Side-chain preferences of a minibinder against bacterial GDP-mannose pyrophosphatase

The surface this binder covered on bacterial GDP-mannose pyrophosphatase centred on the target's N-terminal strand, which offered backbone hydrogen bonds and a mix of charged and hydrophobic side chains. The 76-residue minibinder paired its first strand with that edge, laid a helix over the neighbouring nonpolar patch, and reached an acidic site with its tail. All structures and outcomes here were computed, and none was measured.

Target: MFRVERVLARSPSTGAEHDFFCIESPSWVNVIPVTQDERIVLVRQYRHGSQSMTLEIPGGLVDPGETPADAALRELREETGFAAPRAIAVGDVNPNPALFGNRLHTFLAPGAQRVGEVMNHGTEETAVELVAIEAIPELVRSGAIDHALVLAGLYQWEILRRSGGMP

Starting binder: QRYRIHTDLRGDVLHAVIVADRPRSRAALERIHREAMVAVLLVLQLMGYSGEADPNARLDPARGEVTSVIRNVRRQ

Each mutant was built on the baseline, meaning the best design up to that point, and compared with it. All substitutions were in the binder.

1. Glycine in place of Gln1 came with leucine in place of Met47. Gln1 had made a backbone hydrogen bond to target Arg6, while Met47, on the helix, had rested against target Met1, Phe2 and Leu61. Predicted binding was about the same, and the baseline stayed. Gly1 only grazed target Arg6, while Leu47 lost target Met1 but gained Ser25 and Trp28, so gains and losses may have cancelled.

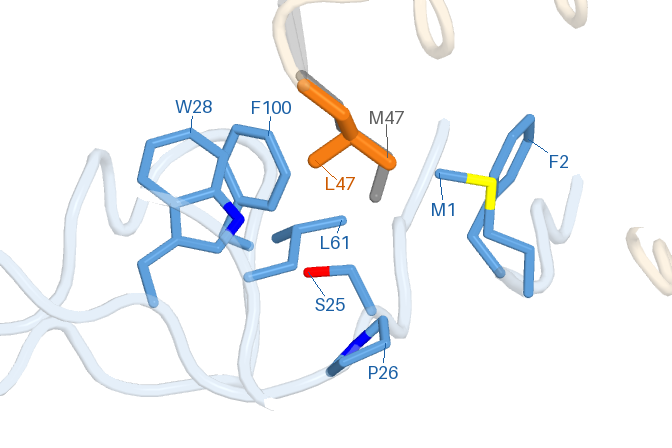
Leucine (orange) in place of Met47 (gray), with target residues including Phe2, Trp28 and Leu61 in blue. In every panel, a dashed line is a polar contact in that particular model; some don't hold up in repeat predictions, and the text doesn't count them.

2. Arginine went in place of Gln76, the tail residue that had brushed target His48, Gly122, Thr123 and Glu124. This mutant was inferior by the score and was dropped. It could not be placed confidently on the target, so no contacts explained the loss.

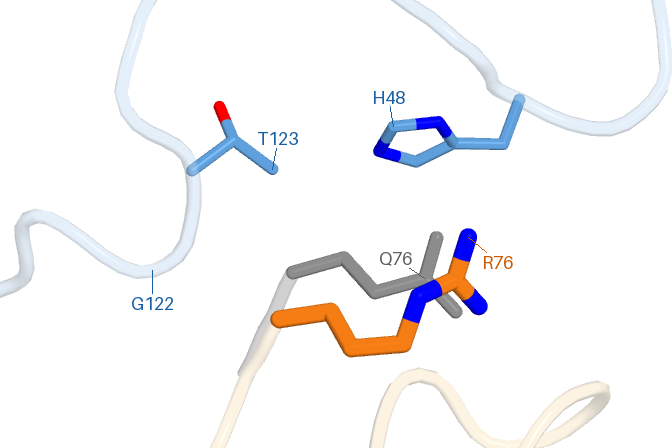
Arginine in place of Gln76, with target His48, Gly122 and Thr123.

3. Valine was tried in place of Thr7, a first-strand residue that had paired with the backbone of target Met1 and Phe2, packed against Phe2, and hydrogen-bonded to its backbone through the side chain. The modelled interaction got far weaker. No reliable binding geometry emerged. Since valine has nearly threonine's shape, the missing hydroxyl was the likely cause.

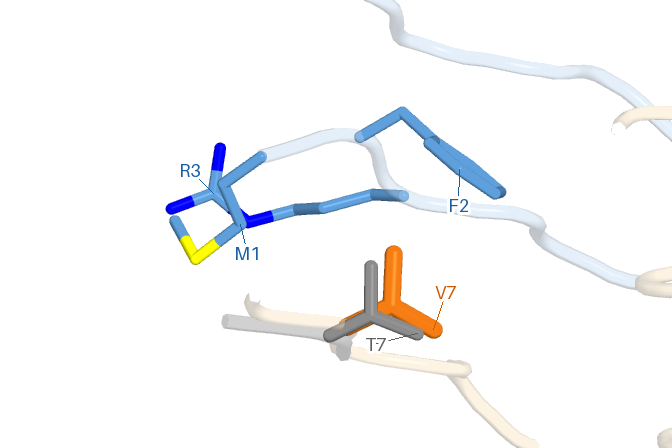
Valine in place of Thr7, with target Met1, Phe2 and Arg3.

4. Isoleucine went in place of Ala39, a helix residue with no consistent target contact. The mutant was predicted to bind better and became the baseline. Ile39 reached target Val4 and Phe21, although binder Val43 lost touch with that valine. The larger side chain probably covered hydrophobic surface that alanine had left open.

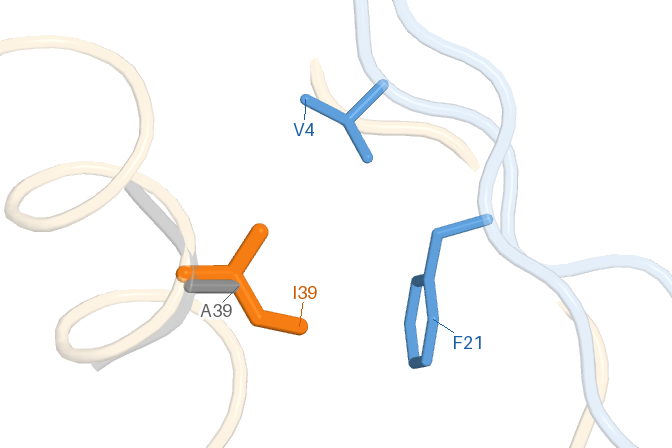
Isoleucine in place of Ala39, with target Val4 and Phe21.

5. Glutamate in place of Arg4 reversed a first-strand charge that had formed a salt bridge with target Glu5. The modelled interaction got stronger, and the substitution was carried forward. Glu4 bridged to target Arg3 while still lying against target Glu5. The new pairing apparently outweighed the repulsion between the two acids.

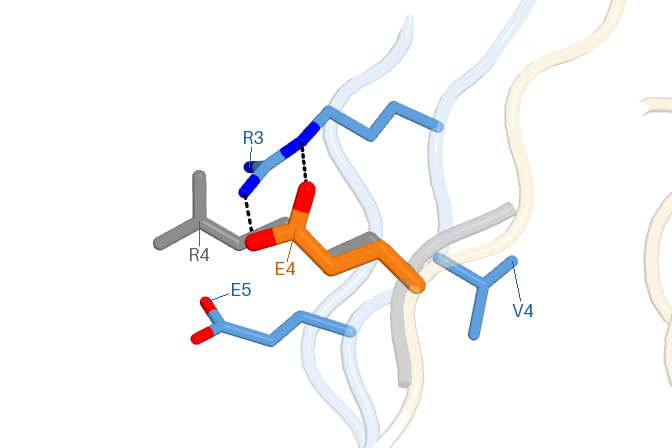
Glutamate in place of Arg4, with target Arg3, Val4 and Glu5.

6. Phenylalanine went in place of Tyr3, a strand residue that had leaned on target Arg6 and paired with its backbone. The mutant was about level by the score, so tyrosine stayed. Phe3 kept both contacts, suggesting that the tyrosine hydroxyl contributed little.

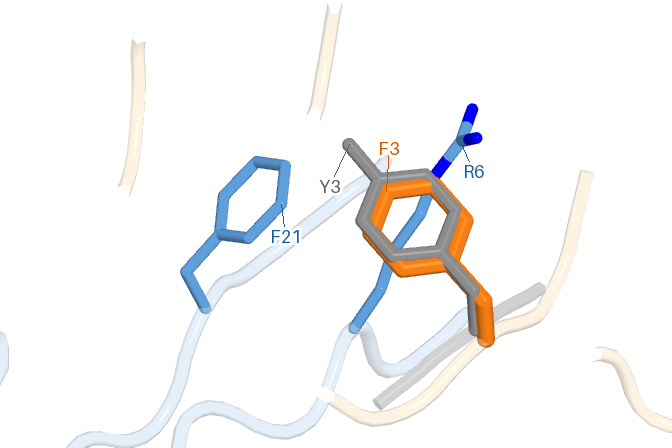
Phenylalanine in place of Tyr3, with target Arg6 and Phe21.

7. Tyrosine was put in place of Thr7, the hydrogen-bonding partner of target Met1 and Phe2. This mutant was predicted to bind far worse. Its position on the target was uncertain, but a hydroxyl at the far end of a ring presumably could not stand in for one close to the backbone.

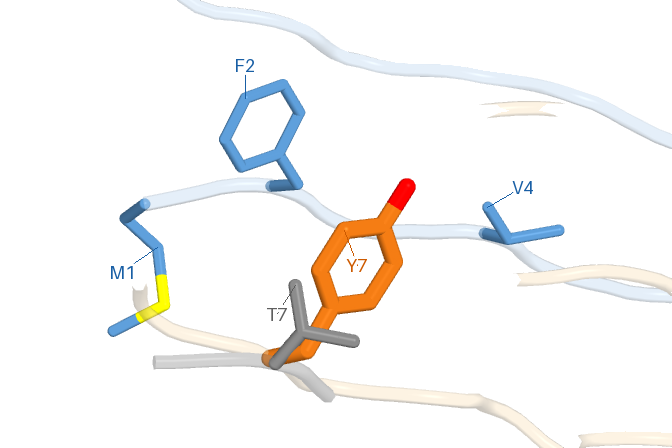
Tyrosine in place of Thr7, with target Met1, Phe2 and Val4.

8. Isoleucine in place of Thr7 altered the same link to target Met1 and Phe2. By the score, the result was far inferior, and threonine remained. Again there was no trustworthy model of the complex. Isoleucine shares threonine's strand-favoring branched shape, which pointed once more to the lost hydrogen bond.

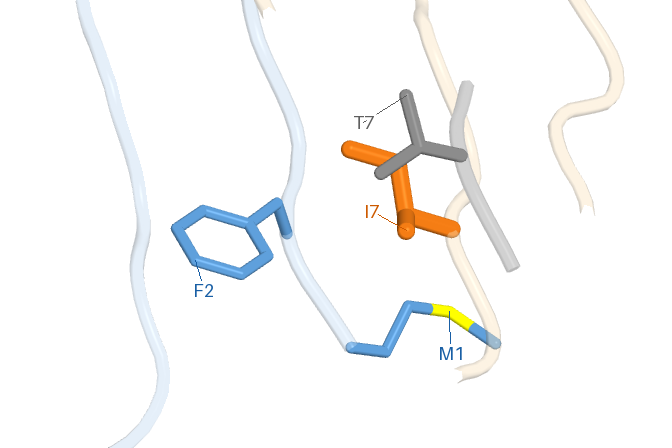
Isoleucine in place of Thr7, with target Met1 and Phe2.

9. Leucine went in place of Val40, which had touched target Phe2 from the helix. The modelled interaction got weaker, and the baseline held. Leu40 still met Phe2, but binder Leu44 lost target Met1, and binder Gln1 lost its bond to target Arg6. Extra bulk may have nudged the binder out of position.

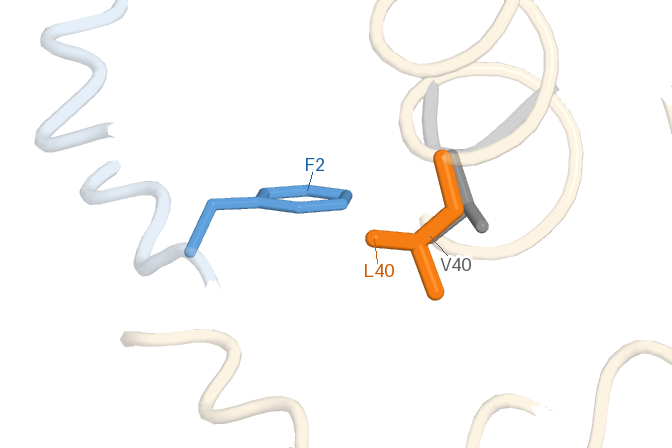
Leucine in place of Val40, with target Phe2.

10. Aspartate in place of His6 was combined with methionine in place of Leu46. His6, on the strand, had lain against target Arg3, and Leu46, on the helix, against target Phe100. The pair was superior by the score, and both entered the baseline. Each position kept its partner, and Asp6 added a salt bridge to Arg3. That charge pairing was a plausible reason, though neither substitution was tested alone.

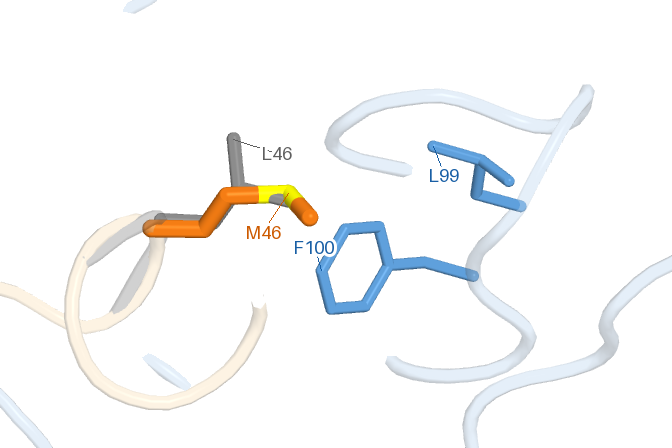
Methionine in place of Leu46, with target Leu99 and Phe100.

11. Tryptophan went in place of Met47, which had nestled among target Met1, Phe2 and Leu61. Predicted binding was far worse, so methionine stayed. Trp47 hydrogen-bonded to target Ser25 and touched Trp28, Leu61 and Phe100, but gave up Met1 and Phe2. The rigid ring was probably too large to fit beside the target's N-terminus.

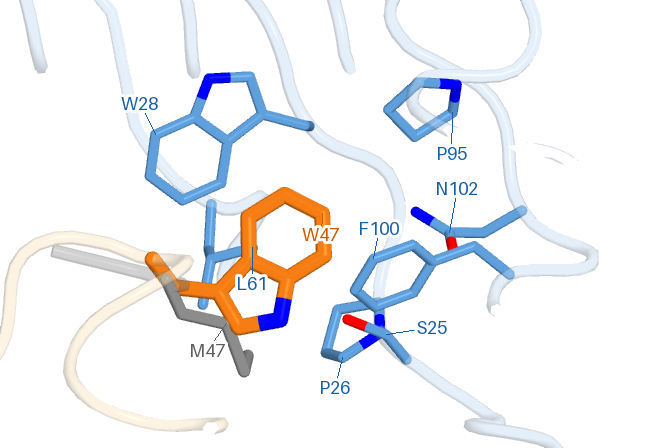
Tryptophan in place of Met47, with target residues including Ser25, Trp28, Leu61 and Phe100.

12. Aspartate in place of Arg2 accompanied tryptophan in place of Ile5. Arg2, just before the strand, had touched target Leu8, while Ile5 had backbone and side-chain contacts with target Val4. The mutant was predicted to bind worse and was set aside. Trp5 kept Val4 and added target Arg6 and Phe21, but Asp2 found no lasting partner, and binder Glu35 lost its salt bridge to Arg6. Either the lost Leu8 contact or crowding by the ring could have been responsible.

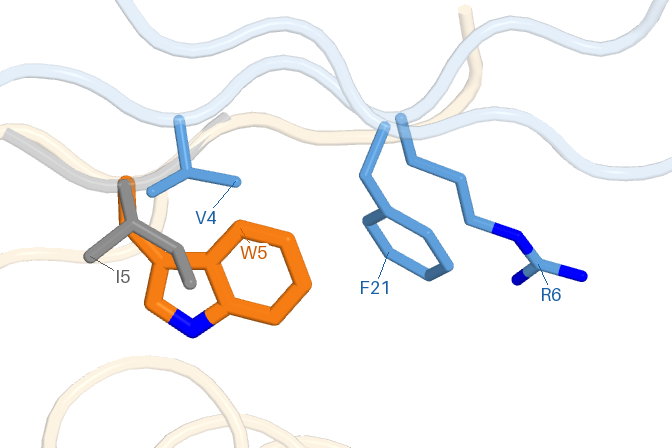
Tryptophan in place of Ile5, with target Val4, Arg6 and Phe21.

13. Methionine was tried in place of Ile39, which had covered target Val4 and Phe21. It proved inferior by the score, and isoleucine was retained. Met39 reached the same residues, while binder Glu4 no longer packed against target Glu5. The contacts explained little, though a more flexible chain may have cost more to hold in place.

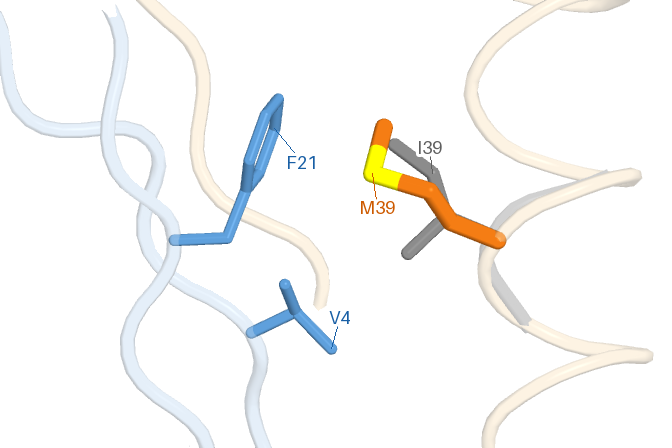
Methionine in place of Ile39, with target Val4 and Phe21.

14. Glutamate went in place of Asp6, and aspartate in place of Glu35 on the helix. The old residues had formed salt bridges with target Arg3 and Arg6, respectively. The modelled interaction hardly changed, and neither substitution was kept. Glu6 preserved its bridge, but the shorter Asp35 did not, and packing against target Leu8 and Glu5 also lapsed. The bridge to Arg6 seemed dispensable in this combination.

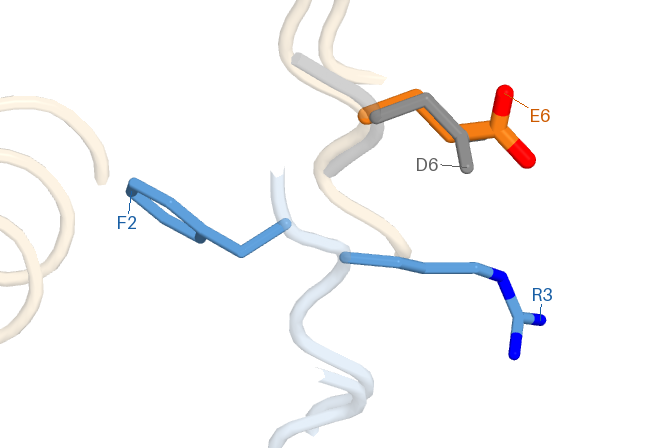
Glutamate in place of Asp6, with target Phe2 and Arg3.

15. Phenylalanine in place of Tyr3, still a neighbour of target Arg6, was repeated on the newer baseline. It was predicted to bind about equally well and was not adopted. Backbone pairing and packing both survived, so either ring appeared adequate.

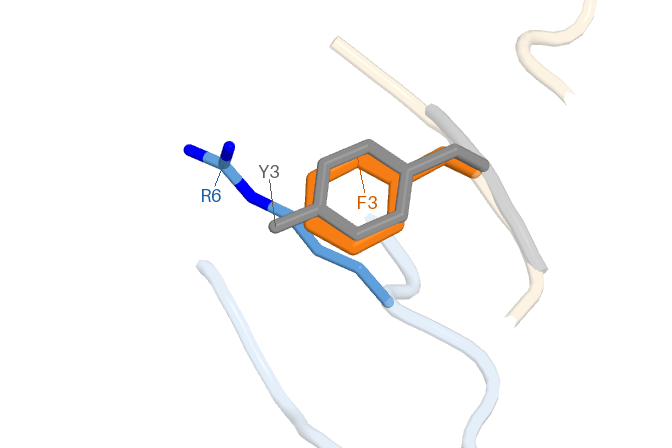
Phenylalanine in place of Tyr3, with target Arg6.

16. Serine went in place of Val40, which by then only skimmed target Phe2. The modelled interaction got stronger, making this mutant the baseline. Despite being smaller and polar, Ser40 sat against Phe2. Together with the leucine result, this suggested that a small side chain let the helix settle closer.

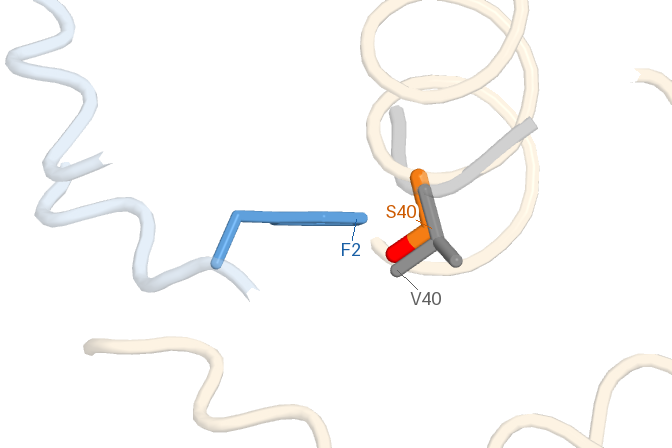
Serine in place of Val40, with target Phe2.

17. Leucine alone was put in place of Met47, which had contacted target Met1, Phe2, Trp28 and Leu61. The score barely distinguished this mutant from the baseline, which stood. Leu47 kept all those partners except Met1, and binder Glu4 no longer held its charge near target Glu5. A similarly sized hydrophobic residue apparently served as well.

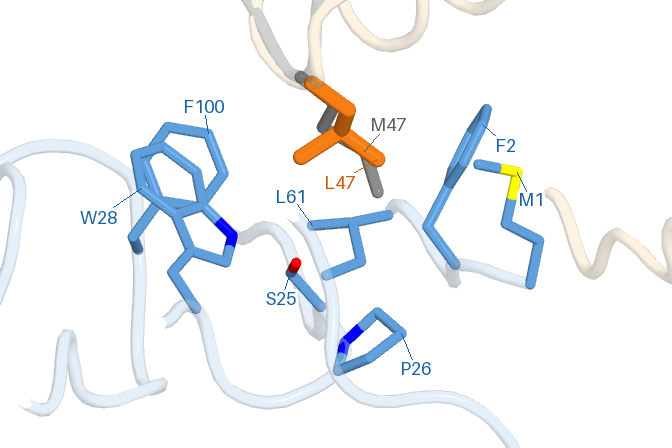
Leucine in place of Met47, with target residues including Met1, Phe2, Trp28 and Leu61.

The best design overall was mutant 16, carrying Glu4, Asp6, Ile39, Ser40 and Met46. It was predicted to bind far better than the start, and its interface was modelled with confidence.

Final binder: QRYEIDTDLRGDVLHAVIVADRPRSRAALERIHREAMVISLLVLQMMGYSGEADPNARLDPARGEVTSVIRNVRRQ

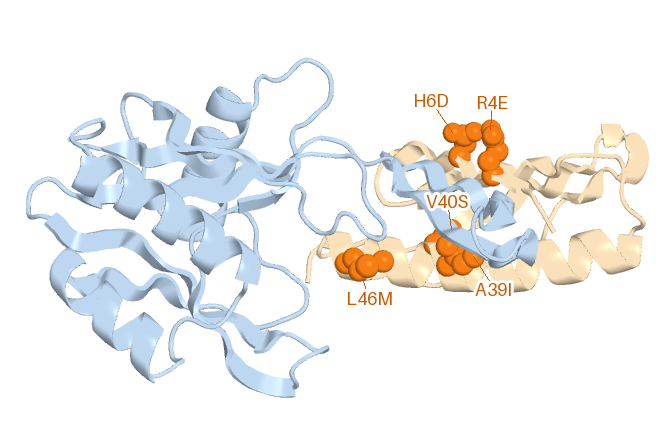
The final complex, with the target pale blue, the binder pale orange and side chains that differ from the start as orange spheres.

The predictions favored a binder that paired with the target's N-terminal strand through positions 3, 5 and 7. Position 7 needed threonine among the residues tried, probably for its hydroxyl, while position 3 accepted tyrosine or phenylalanine. Acids at binder positions 4 and 6 suited target Arg3, although Asp6 arrived together with Met46 and its salt bridge was not among the final model's contacts. In the tail, binder Arg75 bridged to target Glu75 and Glu79 in both the starting and final designs, but was never varied.

Along the helix, the models favored isoleucine at 39 over target Val4 and Phe21, a small residue at 40 beside target Phe2, and methionine or leucine at 47. They argued against replacing Thr7, adding bulk at 40 or 47, methionine at 39, arginine at 76, and aspartate at 2 combined with tryptophan at 5.